# Designing a nanobody against a Bradyrhizobium DUF6894 protein

The target is a DUF6894 domain-containing protein from Bradyrhizobium, possibly a single domain of it. The site spans helix, strand and loop residues, mixing hydrophobic side chains with acidic ones.

Target sequence: MPRYFFHIHDGHSVLDDVGLDLPDISAARTTAIELSGEILKHDVMDPLLHYISWQVEVSDSPELGGRSLFVLQFSVEG

Starting nanobody sequence: EVQLVESGGGVVQPGGSLRLSCAASGFTSIFGNMYWYRQAAGIERELIAAIRRSGETAYVDSVKGRFTISRDNSENTMYLQMNSLRAEDTGLYYCARDQIKFDPRGRPVFKKSWGQGTLVTVSS

Predicted complex (target, then binder):
């Protein structure tokens, strides 16, 4: 199974150096959507952290500068 | 596996300063936000300061301008600089850290880790 890395960018890059073995890119997209939902749910419920803007990048590399397979961008204005 | 250890608490006079530290050990797959909470006697534990994954900081009004949260990524340590301390700042101070992990089925789950607390007493 291919290994996919889920990096989070919200003004600072948090690199996924472990990754997850998934059968294909469609599974990686589903995982990225679920990850984004958990971040959004957590950040929206935080009483101090009202600003929400981030990306979830799915990459083929644990390092910055690998191949970006796709990106999910989220932002909320209040 | 992730353990958080607070230090730097103690007894200080009103108007004084303390610097709290929170050292993390163990591995995490994905970073999350980091927080300081406090618990005074007879009161629920309350969030007082946070630092985002991005490095942005936020504070409750009661500590804003007096407390400063910071982080040293190379040492995996978080700090809380407390200035102009007041009697109402007395309490047990906890650090906390969010993690996003994938469970064995590959689903993302938020987990929050807590330290044991460090006591701050502000008294004349």
């Amino acid at each position: 199974m291919p290994r996919y890395f889920f990096h989070i960018h919200d003004g600072h890059s948090v690199l996924d150096d472990v990754g997850l073995d998934l059968p294909d890119i469609s599974a990686a997209r589903t995982t990225a959507i679920e990850l984004s939902g958990e971040i959004l749910k957590h950040d929206v419920m935080d009483p101090l952290l009202h600003y929400i803007s981030w990306q979830v990048e799915v990459s083929d590399s644990p390092e910055l500068g690998g191949r970006s397979l796709f990106v999910l961008q989220f932002s909320v204005e209040g | 596996e992730v353990q958080l250890v607070e230090s730097g608490g103690g007894v200080v006079q009103p108007g004084g300063s303390l610097r709290l530290s929170c050292a993390a050990s163990g591995f995490t797959s994905i970073f999350g936000n980091m927080y300081w909470y406090r618990q005074a006697a007879g009161i629920e534990r309350e969030l007082i300061a946070a630092i985002r994954r991005s490095g942005e900081t936020a504070y409750v009004d009661s500590v804003k301008g007096r407390f400063t949260i910071s982080r040293d990524n190379s040492e995996n340590t978080m700090y809380l600089q407390m200035n102009s301390l007041r009697a109402e700042d007395t309490g047990l101070y906890y650090c906390a850290r969010d993690q996003i992990k994938f469970d064995p089925r590959g689903r993302p789950v938020f987990k929050k880790s807590w330290g044991q607390g460090t006591l701050v007493t502000v008294s004349s």

All structures and binding changes described here are a computational model's predictions, not experimental observations. Numbering runs sequentially along each chain rather than following an antibody scheme.

At the start, the binder's CDR1 and CDR2 loops meet the target loops around Asp10 and Leu49, while CDR3 lies against helical residues including Leu35 and Ile39. Each variant is built from and compared with the current lead, the best design so far.

## Proline 108 to asparagine

What happens when CDR3 changes proline 108 to asparagine?

Result: Predicted binding is reduced, and the lead stays as it is. Pro108 rests against the target's helical Glu34, Leu35 and Glu38. The variant cannot be placed reliably, so its contacts are unknown. Proline may supply a nonpolar surface and a loop shape that asparagine cannot.

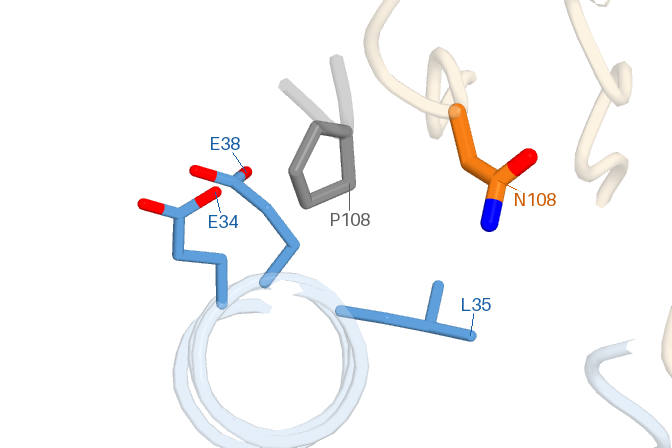
Proline 108 to asparagine, with the old side chain in gray, the new one in orange and target Glu34, Leu35 and Glu38 in blue. In every panel, a dashed line is a polar contact in that particular model; the text follows the consensus of the predictions, so the two can differ.

## Serine 54 to asparagine

Does changing serine 54 to asparagine in CDR2 matter?

Result: Predicted binding is essentially unchanged, and serine stays. Both residues touch target Asp10, although asparagine lacks serine's backbone hydrogen bond to it. That bond appears to contribute little.

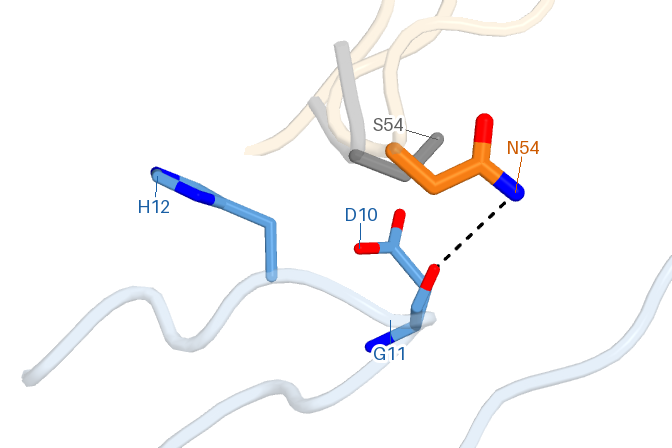
Serine 54 to asparagine beside target Asp10, Gly11 and His12.

## Asparagine 33 to tyrosine

How does asparagine 33 to tyrosine fare in CDR1?

Result: It is predicted to impair binding and is dropped. Asn33 only grazes target Asp43 and Leu49, and the variant yields no dependable bound arrangement. A rigid, bulky ring may fit poorly here.

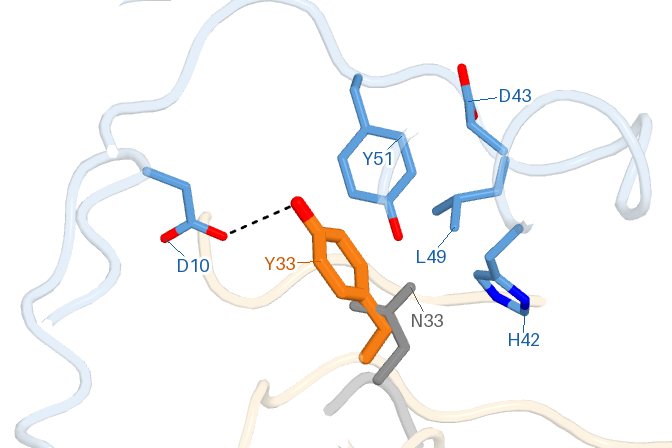
Asparagine 33 to tyrosine with target Asp10, His42, Asp43, Leu49 and Tyr51.

## Arginine 53 to serine

What follows from changing arginine 53 to serine in CDR2?

Result: Predicted binding is improved, and this variant becomes the current lead. Arg53 forms a salt bridge with target Asp10 and leans on Val14, whereas Ser53 hydrogen-bonds to Asp10. The contacts alone do not explain the gain. Perhaps a short side chain engages the aspartate without the cost of ordering a long one.

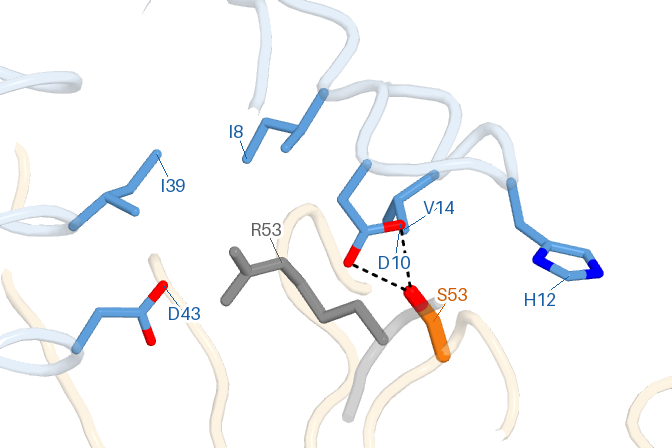
Arginine 53 to serine among target residues including Asp10, His12 and Val14.

## Glycine 106 to proline

What is the effect of glycine 106 to proline in CDR3?

Result: There is a predicted loss, so glycine remains. Both residues brush target Leu20 and Thr31, and proline also reaches Leu22. Despite some new packing elsewhere, binder Arg52 loses a salt bridge to target Asp43, and binder Ile100 leaves target Ile39. Proline's restricted backbone may reshape the loop.

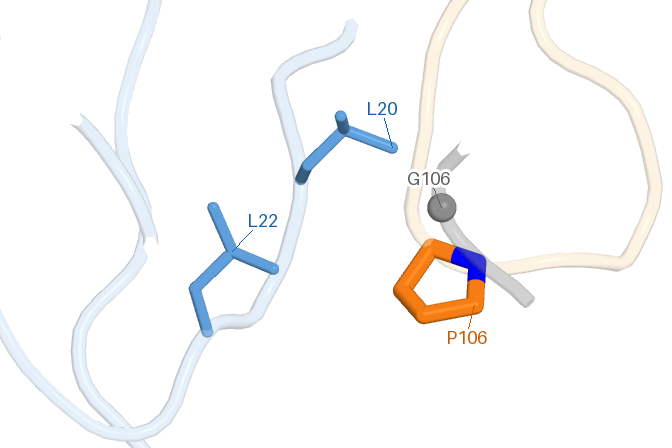
Glycine 106 to proline near target Leu20 and Leu22.

## Phenylalanine 102 to leucine

How does the design respond to phenylalanine 102 to leucine in CDR3?

Result: The substitution is predicted to improve binding and joins Ser53 in the lead. Leucine keeps the contacts with target Phe6 and Thr31 but trades Leu20 for Leu35. Nearby, binder Ile100 moves from target Leu35 to Glu38, while binder Phe31 and Ser54 gain contact with target Asp10. A smaller, branched side chain may nest better on this largely hydrophobic patch of strand and helix.

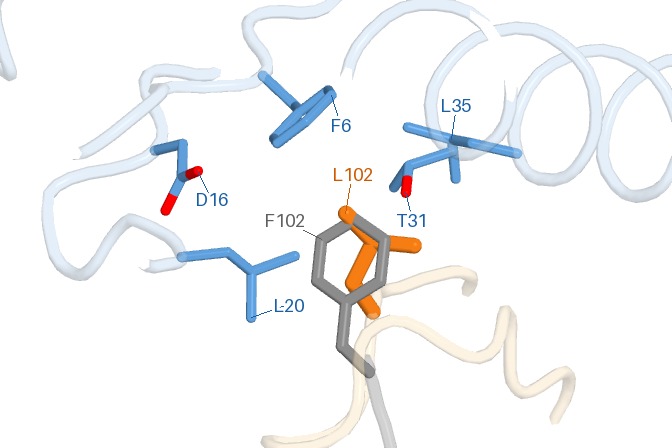
Phenylalanine 102 to leucine with target Phe6, Asp16, Leu20, Thr31 and Leu35.

## Isoleucine 30 to serine and asparagine 33 to lysine

What if CDR1 combines isoleucine 30 to serine with asparagine 33 to lysine?

Result: The pair brings a predicted gain, and both are carried forward. Position 30 only skims target Val14, before and after. In the preceding lead, Asn33 hydrogen-bonds to target Asp43 and touches Leu49. Lys33 forms salt bridges with Asp43 and Asp46, hydrogen-bonds to the Leu49 backbone and lies against Tyr51. The binder's framework Val60 loses contact with target Leu48.

A flexible, positive side chain suits these two aspartates and is a plausible explanation, but neither substitution is tested alone.

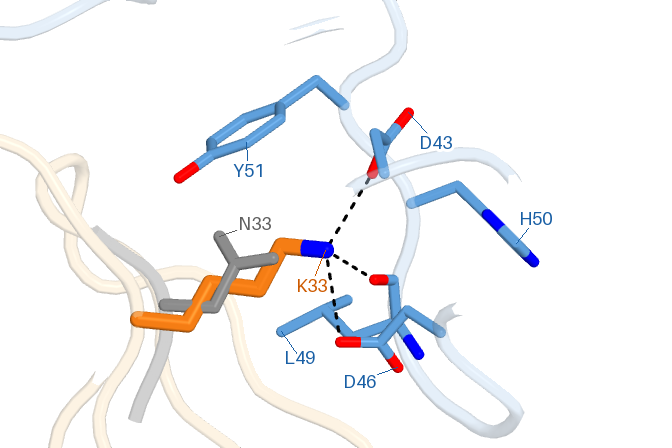
Asparagine 33 to lysine with target Asp43, Asp46, Leu49, His50 and Tyr51.

## Aspartate 98 to leucine

What does aspartate 98 to leucine do in CDR3?

Result: Predicted binding is sharply reduced, and aspartate is kept. Asp98 sits near the like charge of target Asp46, while leucine makes no stable target contact. Relieving that repulsion and adding contacts elsewhere would seem helpful, so the interface does not explain the loss. Asp98 might support the loop's shape or help position the binder's Lys33.

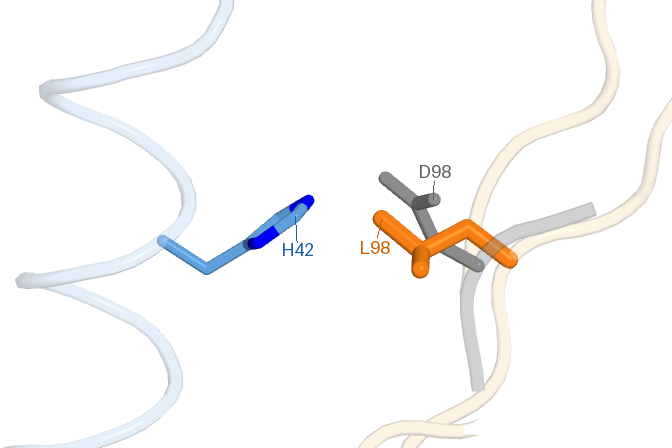
Aspartate 98 to leucine near target His42.

## Glycine 32 to tyrosine and arginine 52 to tyrosine

How do glycine 32 to tyrosine in CDR1 and arginine 52 to tyrosine in CDR2 fare together?

Result: The predicted loss is large, and neither is adopted. Gly32 makes only glancing contact with target Tyr51, whereas Tyr32 touches Asp10 and hydrogen-bonds to Asp43. Arg52 holds target Asp10 through a salt bridge and a hydrogen bond to its backbone, and rests on Leu49 and Tyr51. Tyr52 instead hydrogen-bonds to Asp46 and the Leu48 backbone.

Binder Phe31 also loses target Asp10, Ile39 and Tyr51. The missing charge, crowding beside Phe31, or both could be responsible.

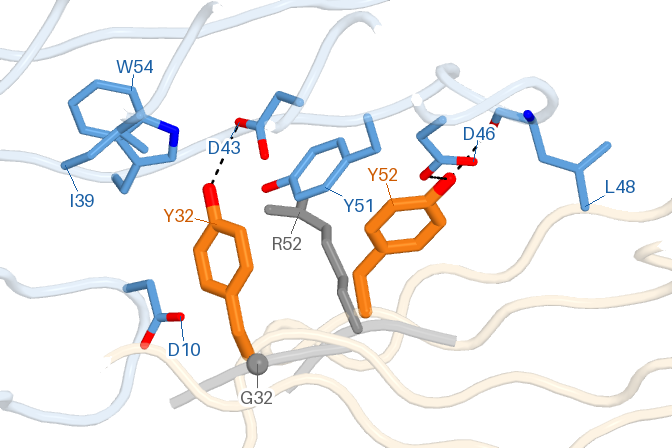
Glycine 32 to tyrosine and arginine 52 to tyrosine, with the old binder overlaid on the new pose, near target residues including Asp10, Asp43, Asp46 and Leu48.

## Arginine 52 to phenylalanine and proline 108 to valine

What comes of pairing arginine 52 to phenylalanine in CDR2 with proline 108 to valine in CDR3?

Result: Together they are predicted to impair binding severely, and the lead stands. No trustworthy placement emerges. Phenylalanine cannot reproduce arginine's salt bridge to target Asp10, and valine removes the proline ring that lies on target Glu34, Leu35 and Glu38. Their individual effects cannot be separated.

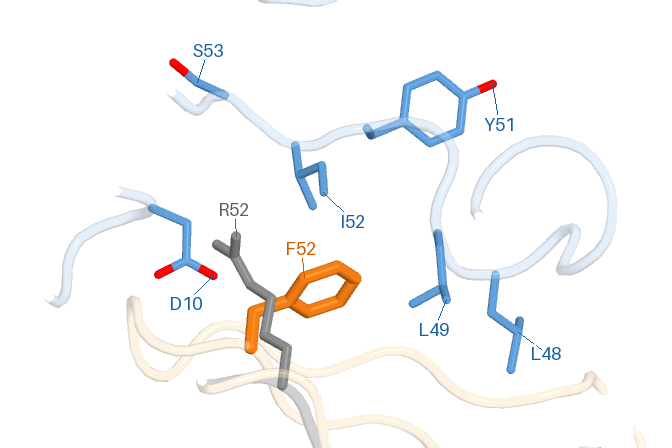
Arginine 52 to phenylalanine among target residues including Asp10, Leu49 and Tyr51.

## Proline 104 to tryptophan

Does proline 104 to tryptophan in CDR3 make a difference?

Result: Predicted binding is greatly reduced, so proline stays. Pro104 scarcely reaches target Leu20, and tryptophan finds no lasting partner. The binder shifts, gaining CDR1 contacts around target His12 and Val14. However, its Phe31 leaves target Ile39 and Tyr51, and its Tyr35 loses a hydrogen bond to target Asp46. Proline's value here probably lies in shaping CDR3.

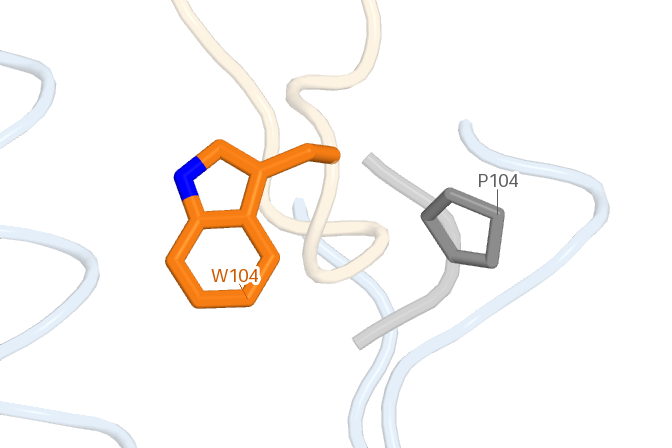
Proline 104 to tryptophan, with the old binder overlaid on the new pose and no target residue close enough to draw.

## Glycine 106 to proline, revisited

How does glycine 106 to proline behave now that the lead also carries Ser30, Lys33 and Leu102?

Result: It produces a large predicted loss and is set aside. Gly106 lightly touches target Leu20, Thr31 and Glu34, while proline holds no consistent contact. Binder Ile100 loses target Glu38 and binder Leu102 loses target Thr31, again suggesting a distorted loop.

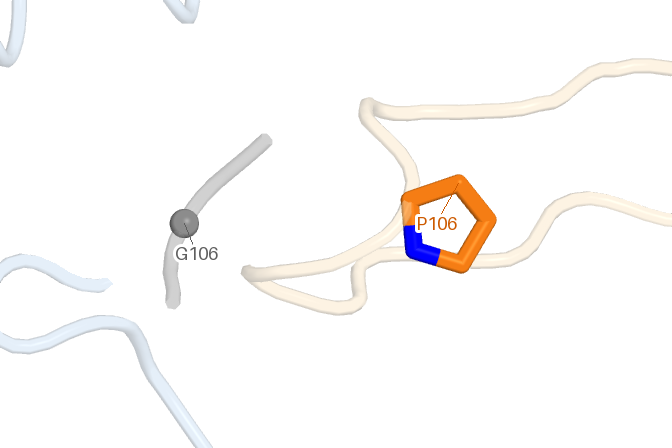
Glycine 106 to proline, with the old binder superimposed on the new pose and no target residue within drawing range.

## Serine 54 to asparagine, revisited

What does serine 54 to asparagine do in the current lead?

Result: Predicted binding stays about the same, and serine is retained. The contact moves from target Asp10 to neighboring Gly11. This position seems to accept either small polar residue.

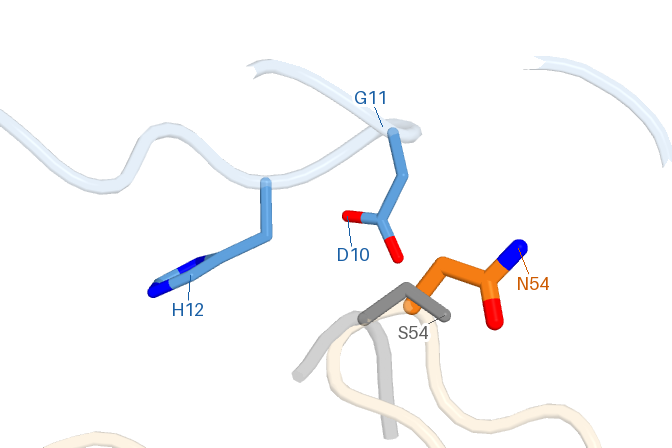
Serine 54 to asparagine alongside target Asp10, Gly11 and His12.

## Glycine 106 to alanine

What happens with glycine 106 to alanine in CDR3?

Result: Predicted binding is reduced, and the lead keeps glycine. Alanine does not maintain glycine's faint contacts with target Leu20, Thr31 and Glu34. New hydrogen bonds appear elsewhere, but binder Arg52 slips off target Tyr51 and binder Ile100 off target Glu38. Since alanine and proline both bring predicted losses, the loop may need a backbone conformation that favors glycine.

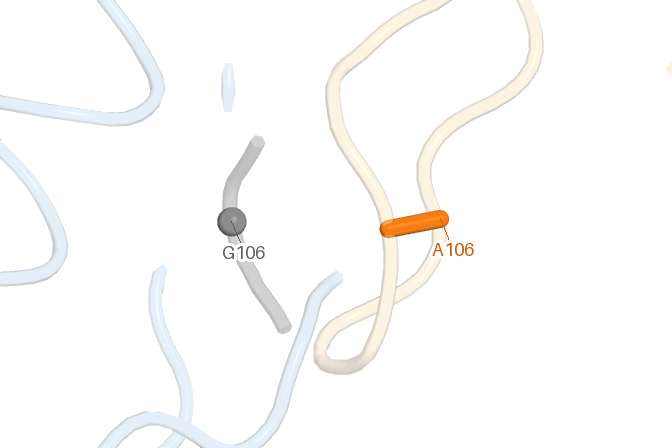
Glycine 106 to alanine, with the old binder laid over the new pose and no target residue near enough to show.

## Phenylalanine 110 to methionine

How does phenylalanine 110 to methionine fare in CDR3?

Result: It is predicted to impair binding strongly and is not kept. Phe110 lies against target His42, while methionine touches Ile39, His42 and Tyr51. Meanwhile, binder Arg52 loses its packing against target Tyr51, as does binder Ile100 against target Glu38. A flat ring may pair better with histidine than a flexible chain does, even one that touches more residues.

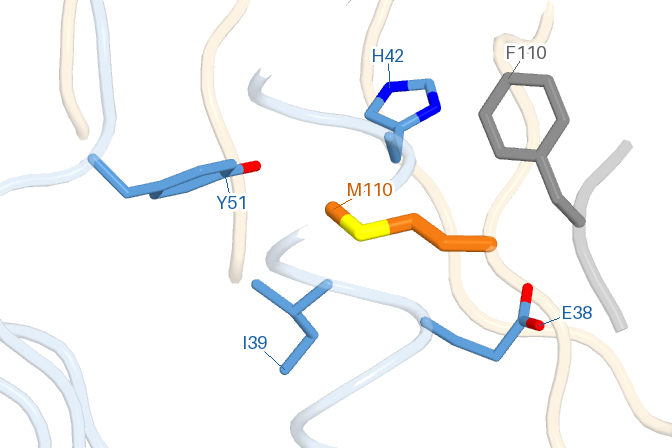
Phenylalanine 110 to methionine with target Glu38, Ile39, His42 and Tyr51.

## Phenylalanine 31 to arginine and phenylalanine 110 to methionine

What if phenylalanine 31 to arginine in CDR1 accompanies phenylalanine 110 to methionine in CDR3?

Result: A large predicted loss follows, and neither enters the lead. Phe31 spans target Ile8, Asp10, Val14, Ile39 and Tyr51, whereas Arg31 touches only His12 as the binder shifts. Met110 keeps the contact with target His42 and adds Ile39. Arginine seems ill suited to Phe31's mostly hydrophobic surroundings, but methionine alone already gives a large predicted loss, so arginine's share is unknown.

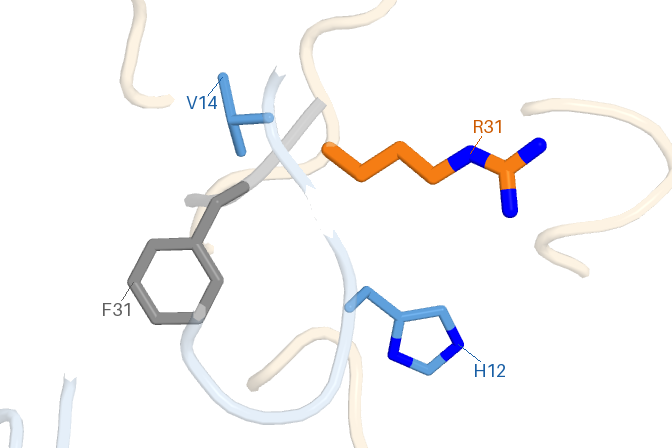
Phenylalanine 31 to arginine near target His12 and Val14, with the old binder overlaid on the new pose.

## The best design

The best design combines isoleucine 30 to serine, asparagine 33 to lysine, arginine 53 to serine and phenylalanine 102 to leucine. Its predicted binding is greatly improved over the start, and its interface is modelled with moderate confidence.

Final sequence: EVQLVESGGGVVQPGGSLRLSCAASGFTSSFGKMYWYRQAAGIERELIAAIRSSGETAYVDSVKGRFTISRDNSENTMYLQMNSLRAEDTGLYYCARDQIKLDPRGRPVFKKSWGQGTLVTVSS

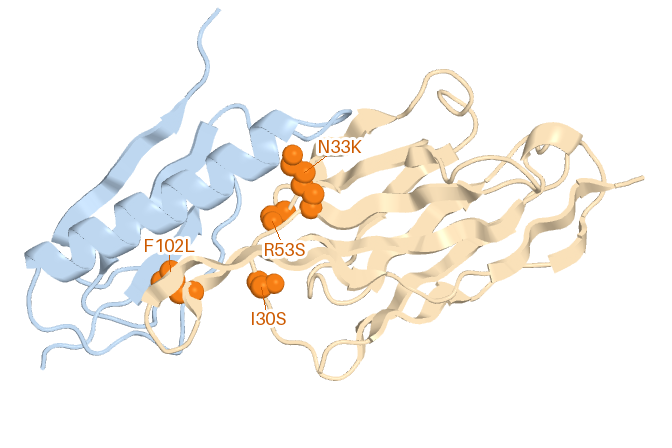
The whole final complex, with the target in pale blue, the binder in pale orange and side chains that differ from the start as orange spheres.

## What this target wants from a binder

The predictions favor carefully placed positive charge: binder Lys33 by target Asp43 and Asp46, and binder Arg52 by target Asp10, although the evidence for both comes from paired substitutions. Charge is not favored everywhere, since serine outperforms arginine at binder position 53. Position 54 accepts serine or asparagine.

They also favor hydrophobic side chains of suitable shape: leucine at binder position 102 against target Phe6, Thr31 and Leu35, and phenylalanine at 110 against target His42. Binder Phe31 and Ile100 add modelled packing, as do binder Leu47, Ala50 and Ala58 along the target loop from Pro47 to Leu49. Binder Tyr35 hydrogen-bonds to target Asp46. None of these supporting residues is tested alone.

Within CDR3, the predictions favor keeping Asp98, Pro104, Gly106 and Pro108, possibly to preserve loop shape. They argue against tyrosine at 33, methionine at 110 and the tested combinations with an aromatic residue at 52. They also caution against assuming that a residue with little target contact is free to change.